# Fitting a helical minibinder to a DUF2726 protein

How does a small binder grip a surface where hydrocarbon and charge sit side by side? The target, a DUF2726 domain-containing protein from Gammaproteobacteria, presents helices and a stretch of strand on which alanines and isoleucines lie among glutamates, arginines and lysines. A binder has to cover the nonpolar patches while leaving the charges access to partners or water.

Target sequence: MSEAIFTKKPLMNKSEYQLFLKITQRLSSIENRQYFRLFSQVSMGEILATKDNRHFALINSKRIDFLIIDRKGYPVIAIEYQGKGHYQQNAIERDAIKREACRKANIKYLEFDDENDQIQLEAMTKYLHLYLEEQNAKSNPNQLAKN

Starting binder, 72 residues with two helices facing the target: MSREELREALERLAELLRADFEELLEIREKIMKSGNPDETAVEMVDFASTMRSFQRLVKSFERKLREYEEQQ

Predicted structure:
């Protein structure tokens, strides 16, 4: 049998990479632009914890396309690109498990596709501003008293 | 799939359906409390996304239930 060789391949497909660039552009436009970091292809087992081994097994093998974290490293937004029609069994249940896990962990879950990315990008940006306001209020509780 | 595996799948789907429905009710409550459409753009995106998930789960549940009944 032939020799085994390794060749490189792209981390993301073309559509995912275009979304990555759009997200990066929006993050760079936020006043406190170094507050957030963007990652791709993140295992959910790296960002969720549970004491129930059965629940962990459900999420450990699952991945998300993009993750935005805050300055302390906590997950803020999980982003899924849904622009392709994969014919996989249990894809509906798999996606629902990811959505519910994020909801329970207070991680915003956004789905993007080719048709509606501007609406989702605007919602993402508004949520990040609300997140910053909330974090600033926790750090400076007397700030509200100056009104 | 065995009849027991189908039963287990139906139970998981029912739990996910319940979670989505409860989420839809919570989002609706947030929207109604605001009264200002400009303040609810995030909630409207969340509602549409959760509704699509719920609708897909309903279809999956119906298909699995039919399979379960056919394996009597």
């Amino acid at each position: 049998m032939s020799e085994a060789i390794f060749t490189k391949k792209p981390l993301m497909n073309k559509s995912e990479y275009q979304l990555f660039l759009k997200i990066t552009q929006r993050l760079s436009s936020i006043e406190n632009r170094q507050y957030f970091r963007l990652f791709s292809q993140v295992s959910m087992g790296e960002i969720l914890a549970t004491k129930d081994n059965r629940h962990f097994a459900l999420i450990n093998s699952k991945r998300i396309d993009f993750l935005i974290i805050d300055r302390k490293g906590y997950p803020v937004i999980a982003i899924e690109y849904q622009g392709k029609g994969h014919y996989q069994q249990n894809a509906i249940e798999r996606d629902a498990i990811k959505r519910e896990a994020c909801r329970k962990a207070n991680i915003k879950y956004l789905e993007f596709d080719d048709e509606n990315d501007q609406i989702q990008l605007e919602a993402m940006t508004k949520y990040l501003h609300l997140y910053l306001e909330e974090q600033n209020a926790k750090s400076n509780p007397n700030q509200l008293a100056k009104n | 799939m065995s009849r027991e595996e189908l039963r287990e799948a139906l139970e998981r789907l029912a739990e996910l359906l319940r979670a989505d429905f409860e989420e839809l009710l919570e989002i609706r409550e947030k929207i109604m409390k605001s009264g200002n459409p400009d303040e609810t753009a995030v909630e409207m995106v969340d509602f549409a996304s959760t509704m699509r998930s719920f609708q897909r789960l309903v279809k999956s549940f119906e298909r699995k239930l039919r399979e379960y009944e056919e394996q009597q």

All structures and outcomes here come from computational prediction, and real binding may differ. Each variant is made from the working design, the best so far, and compared with it.

## 1. Position 41

Would ordering A41E give me a better binder? No, the prediction is an equivalent one. Ala41, in the binder's second helix, rests against target Lys126, and glutamate turns that contact into a salt bridge. The attraction may only repay the cost of drawing both charges out of water. Alanine stays.

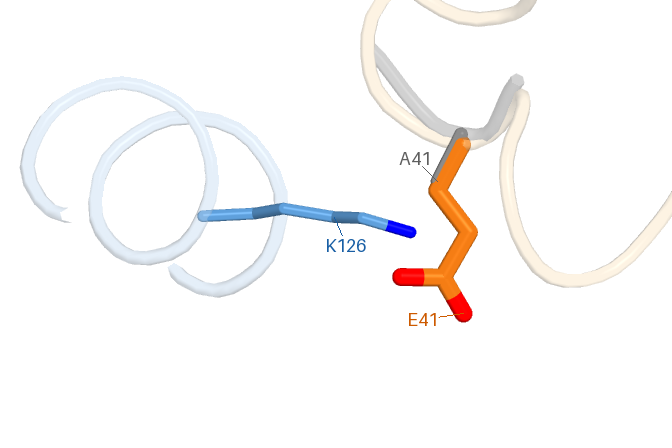
A41E beside Lys126, with the old side chain gray, the new one orange and target residues blue. The close-ups each come from a single predicted structure, whose polar contacts are dashed; some don't hold up in repeat predictions, and the text doesn't count them.

## 2. Position 16

Is the L16V variant a stronger binder than the working design? No, it is predicted to be far weaker. Leu16, in the first helix, covers target Ala96 and Ile97. With valine, the binder finds no reliable placement. Valine is shorter and less comfortable in helices, either of which could matter, so leucine stays.

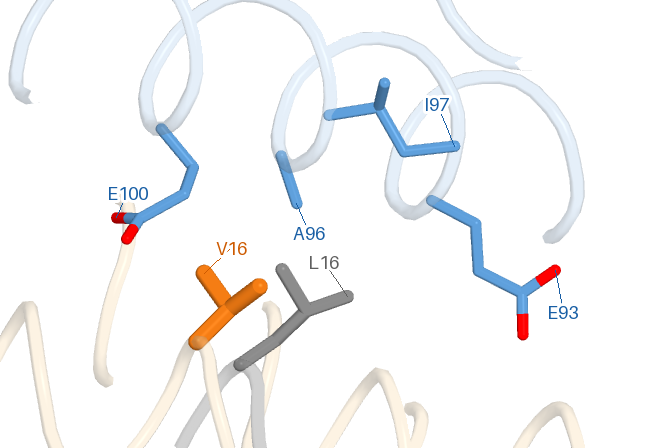
L16V with target Glu93, Ala96, Ile97 and Glu100.

## 3. Positions 42 and 45

Does combining V42Y and V45F damage the interface? Yes, predicted binding suffers badly. Both second-helix valines sit against target Ala123, and Val42 also meets Tyr127. The variant has no dependable pose. Two aromatic rings may overcrowd this close fit, though neither can be blamed alone. The valines remain.

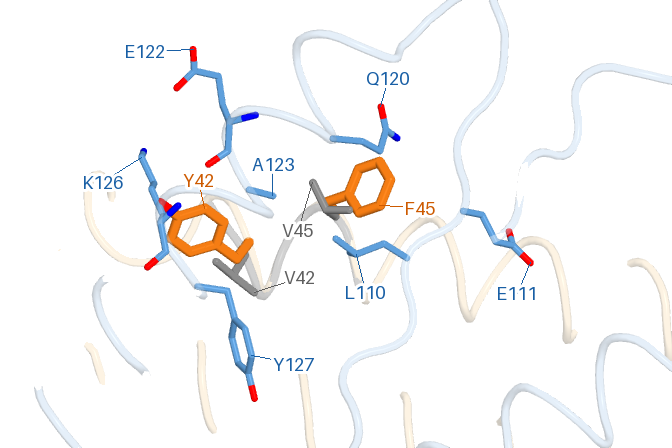
V42Y and V45F laid onto the earlier pose, near target Ala123, Lys126 and Tyr127.

## 4. Positions 19 and 49

How does A19P with S49K rate for affinity? Negative, by prediction, and the pair is dropped. Pro19 touches target Glu100 as alanine did, but proline tends to disrupt helices. Lys49 trades serine's hydrogen bonds to target Arg99 and Glu111 for a salt bridge with Asp113 and contact with Gln120.

The binder shifts, gaining other salt bridges while its Ala41, Val42 and Val45 lose contacts with target Lys126, Tyr127 and Ala123. The new charge pairs apparently cannot replace that packing.

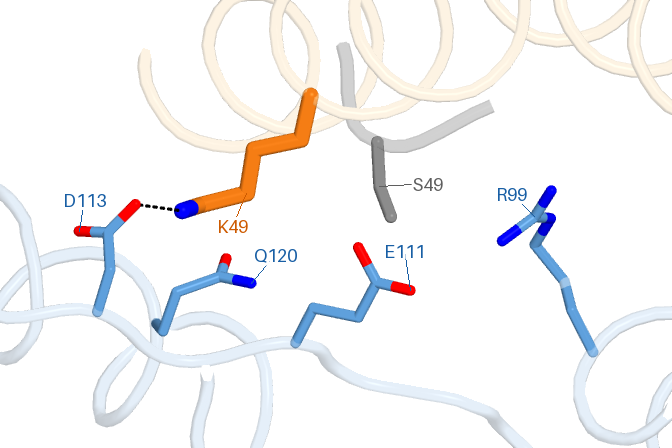
S49K with target Arg99, Glu111, Asp113 and Gln120.

## 5. Positions 16 and 41

Does the variant with L16S and A41L gain or lose affinity? Neither; computed affinity is about unchanged. Ser16 only grazes target Ala96, while Leu41 moves from alanine's contact with Lys126 onto target Glu122 and Ala123. Binder Arg56 also approaches the like-charged target Arg99.

A gain at 41 could be masking a loss at 16. Since the smaller serine is tolerated here, lost bulk alone does not explain the valine result. Neither mutation is kept.

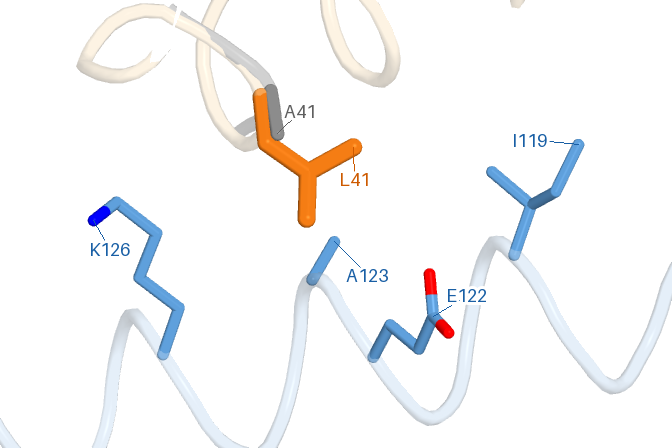
A41L with target Ile119, Glu122, Ala123 and Lys126.

## 6. Position 23

Would you expect E23W to destabilise the complex? No, the modelled complex is more stable. Glu23, in the first helix, both touches target Arg103 and forms a salt bridge with it. Tryptophan gives up the bridge but keeps the packing, and its broad ring plausibly suits arginine's flat, charged end. E23W enters the working design.

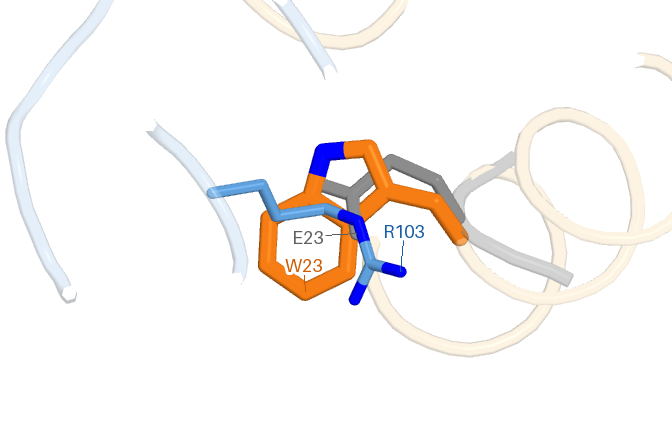
E23W beside target Arg103.

## 7. Position 56

Would R56K be a better binder to order? No, it is expected to be equivalent. Arg56, in the second helix, lies against target Ile92; lysine meets both Ile92 and Tyr87. Each offers a hydrocarbon stem with a positive tip, which may make them interchangeable. Arginine stays.

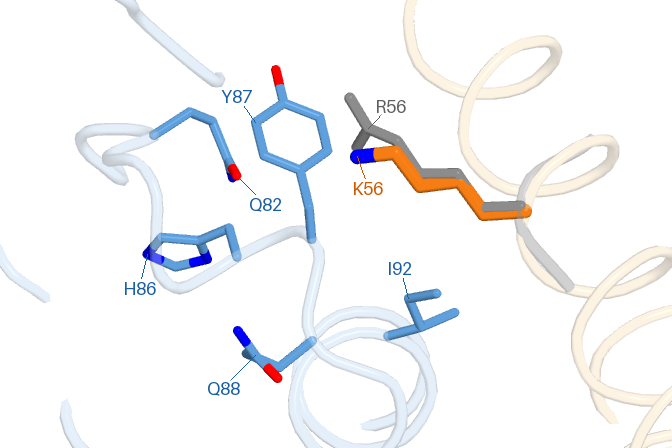
R56K with target His86, Tyr87 and Ile92.

## 8. Position 16

Is the L16K variant stronger than the working design? No, its predicted binding is far weaker. Leucine's cover over target Ala96 and Ile97 gives way to no trustworthy pose at all. Burying a charge on this nonpolar patch is probably costly, even with glutamates nearby. Leucine is retained.

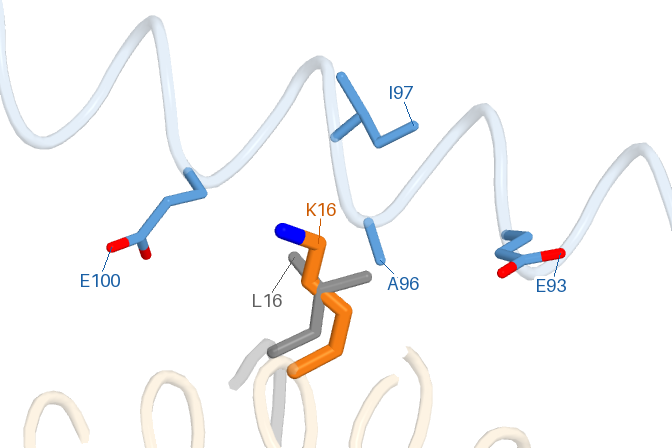
L16K with target Glu93, Ala96, Ile97 and Glu100.

## 9. Position 60

Does S60L damage the interface? No, it is predicted to benefit binding. Ser60, in the second helix, scarcely reaches target Gln89, whereas leucine rests on Gln89 and Ile92. Binder Arg56 also gains packing and a hydrogen bond with target Tyr87. Extending the nonpolar cover around Ile92 is a likely reason for the gain. S60L is carried forward.

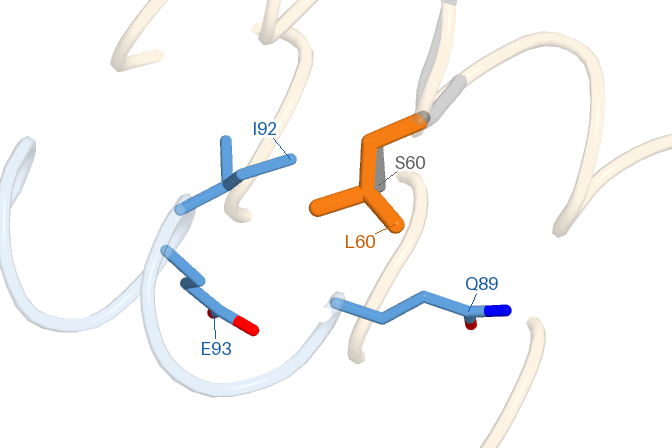
S60L with target Gln89, Ile92 and Glu93.

## 10. Positions 19 and 60

How does A19N with L60M rate for affinity? Strongly negative in the prediction. Asn19 packs against target Glu100 and hydrogen-bonds to it, where alanine only brushed it. Met60 keeps target Ile92 but exchanges Gln89 for Glu93. Binder Leu13 and Ser53 lose their packing on target Glu93 and Arg99.

Asparagine's poor fit in helices or methionine's flexibility could contribute, but the contacts do not explain so large a loss. Both are discarded.

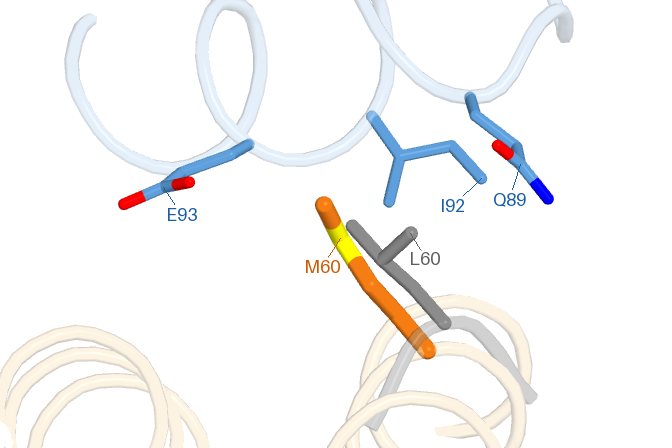
L60M with target Gln89, Ile92 and Glu93.

## 11. Position 49

Does S49V gain or lose affinity? It loses predicted affinity. Ser49, in the second helix, hydrogen-bonds to target Arg99; valine cannot, and instead contacts target Tyr109 and Glu111. Arg99 finds partners in binder Asp20 and Ser53, though its packing with Ser53 goes. Together with the lysine variant, this suggests a spot suited to a small polar side chain. Serine stays.

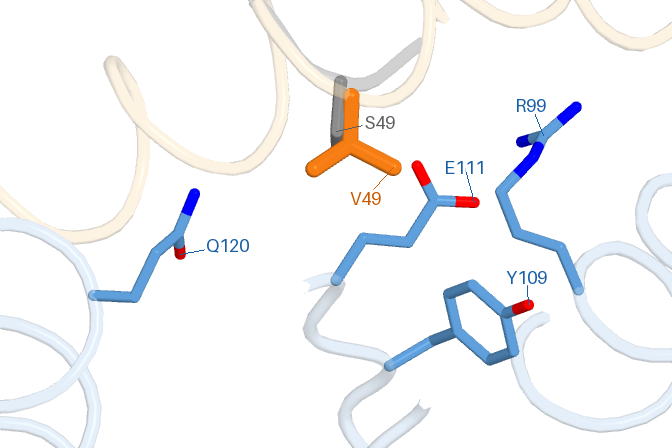
S49V with target Arg99, Tyr109, Glu111 and Gln120.

## 12. Positions 42 and 45

Would you expect V42I with V45P to destabilise the complex? Yes, the modelled complex is severely destabilised. Val42 contacts target Ala123, Lys126 and Tyr127, and Val45 contacts Ala123, but the variant cannot be placed with confidence. Proline within the helix is the natural suspect, although isoleucine is not tested separately. Both valines are kept.

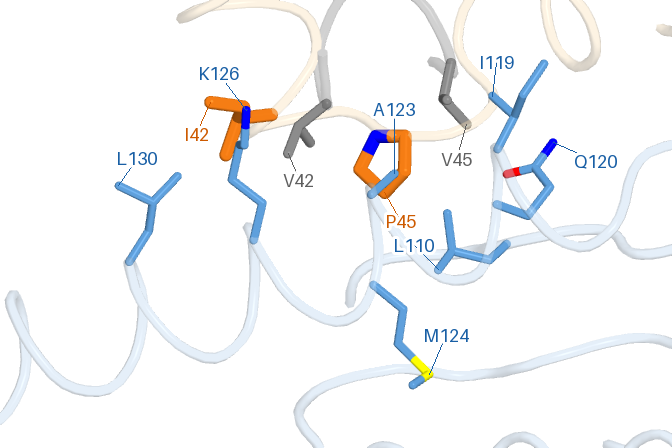
V42I and V45P laid onto the earlier pose, near target Ile119, Ala123 and Lys126.

## 13. Position 64

Would ordering K64V get me a better binder? No, the two are computed to be about equal. Lysine and valine alike only skim target Gln89, so this second-helix position seems too peripheral for the swap to matter. Lysine remains.

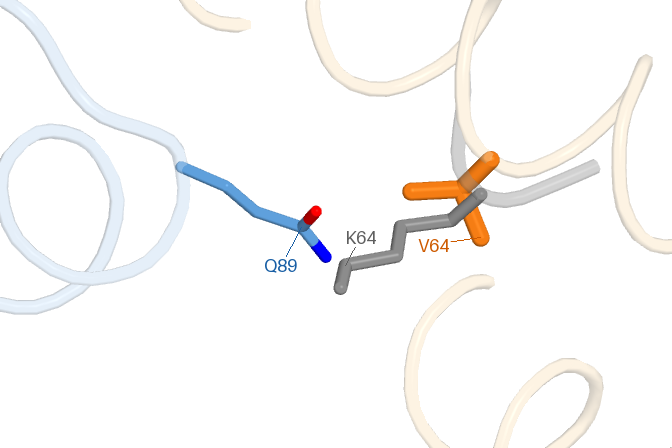
K64V near target Gln89.

## 14. Position 9

Is the A9F variant a stronger binder? No, it is predicted to be equivalent. Ala9, in the first helix, has no lasting target contact. Phenylalanine reaches target Glu93, but binder Leu13 loses that same contact, so the ring may merely substitute for it. Binder Ala19 also gains packing on target Glu100, and Lys64 a hydrogen bond to Gln89, without evident benefit. Alanine stays.

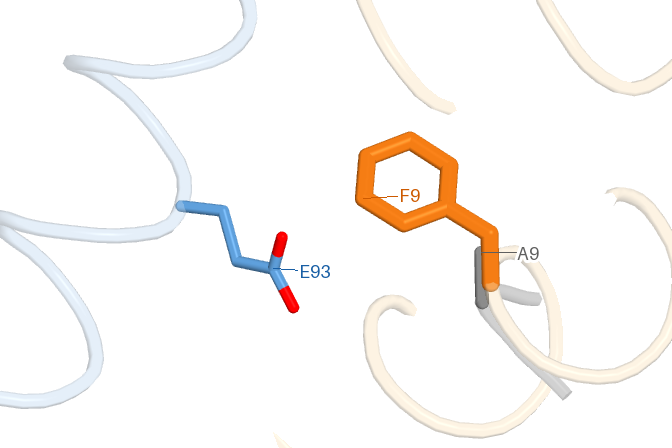
A9F beside target Glu93.

## 15. Position 56

With Leu60 now present, does R56K damage the interface? No, predicted binding holds. Lysine keeps the packing on target Ile92 but loses arginine's hydrogen bond and packing with Tyr87, suggesting that those contacts add little. The working design is unchanged.

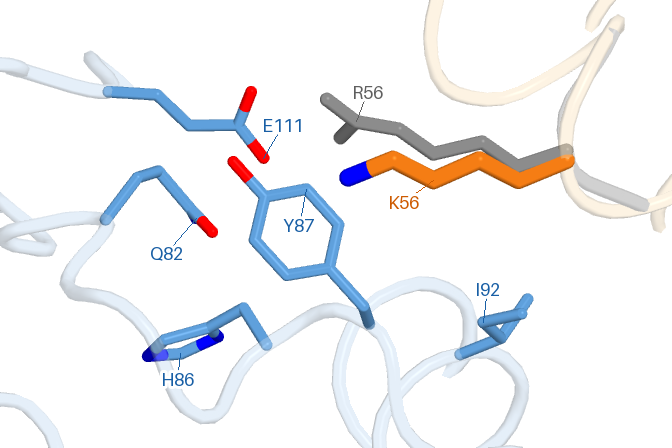
R56K with target Gln82, Tyr87 and Ile92.

## 16. Positions 26 and 56

How does E26R with R56K rate for affinity? Positive, by prediction. Position 26, in the first helix, makes no sustained target contact as either residue. Lys56 lies against target Tyr87 and Ile92 without arginine's hydrogen bond. Binder Asp38 trades a backbone hydrogen bond to target Lys126 for packing, while Ala41 loses its packing there. Binder Ala19 settles on target Glu100, and Glu43 pairs with target Lys108.

Because R56K alone is neutral, the gain probably comes from E26R or the combination, perhaps through overall charge; direct contacts do not explain it. Both are kept.

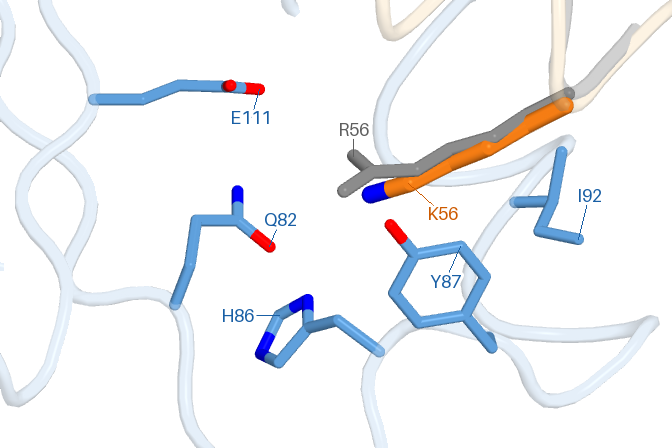
R56K with target Tyr87, Ile92 and Glu111.

## 17. Positions 31 and 41

Does the variant with I31L and A41L gain or lose affinity? It gains predicted affinity. Neither isoleucine nor leucine at first-helix position 31 steadily touches the target. Ala41 hardly reaches target Lys126, whereas leucine nestles against Ile119 and the stems of Glu122 and Lys126. Binder Glu43 loses its salt bridge to target Lys108.

The broader packing is a plausible cause, but I31L could also act through the binder's fold. Both join the working design.

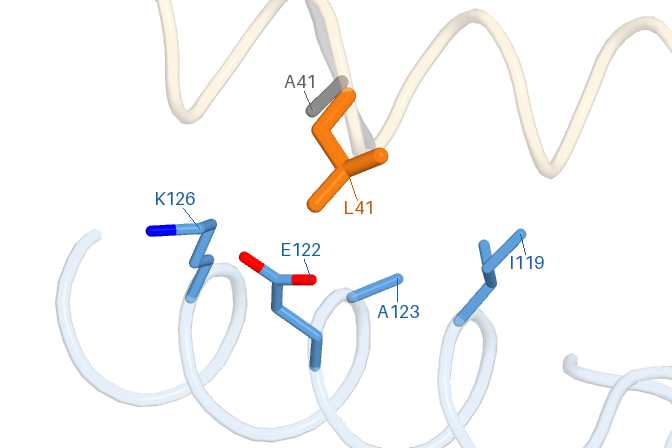
A41L with target Ile119, Glu122, Ala123 and Lys126.

## 18. Position 9

Would you expect A9F to destabilise the present complex? No, modelled stability stays about the same. Phenylalanine reaches target Gln89 and Glu93, where alanine has no steady contact, and binder Lys64 also settles against Gln89. A ring on this polar edge again seems to offer little, and alanine is retained.

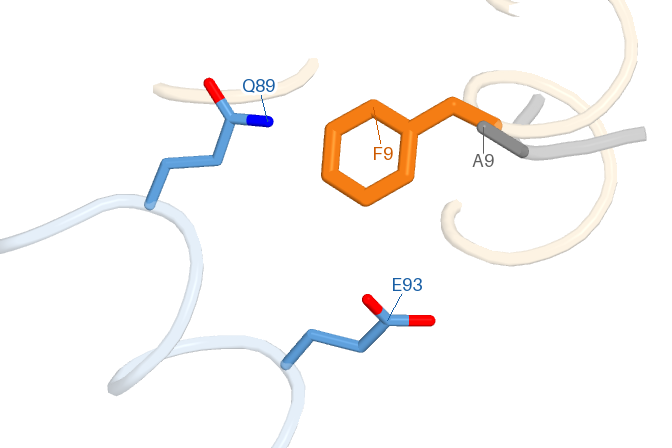
A9F with target Gln89 and Glu93.

## What does this target want from a binder?

The best design is the one from variant 17, carrying E23W, E26R, I31L, A41L, R56K and S60L. Its interface is modelled with confidence, and its predicted binding is far better than the starting binder's.

Final sequence: MSREELREALERLAELLRADFEWLLRIREKLMKSGNPDETLVEMVDFASTMRSFQKLVKLFERKLREYEEQQ

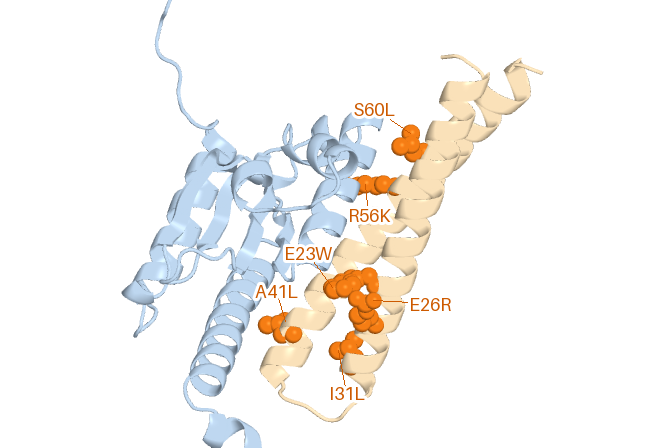
The final complex, with the target pale blue, the binder pale orange and side chains that differ from the start as orange spheres.

The predictions favor aliphatic cover on two patches. Binder Leu16, Leu57 and Leu60, with the stem of lysine or arginine at 56, cover the stretch bearing target Ile92, Ala96 and Ile97. Binder Leu41 and the compact Val42 and Val45 cover target Ile119, Ala123, Lys126 and Tyr127. Against target Arg103, tryptophan at 23 is preferred to glutamate, and small side chains look safest at 19 and 49.

Polar partners complete the modelled interface, though they are not tested by mutation. Binder Arg12, Asp20, Asp38 and Asp46 pair with target Glu93, Arg103, Lys126 and Lys108 respectively, while binder Thr50 and Ser53 hydrogen-bond to target Arg103 and Arg99.

The predictions argue against valine or lysine at 16, valine at 49, paired aromatics at 42 and 45, and the combination of Asn19 with Met60. They also counsel caution with proline in either helix, and give little reward for a salt bridge at 41 or a ring at 9.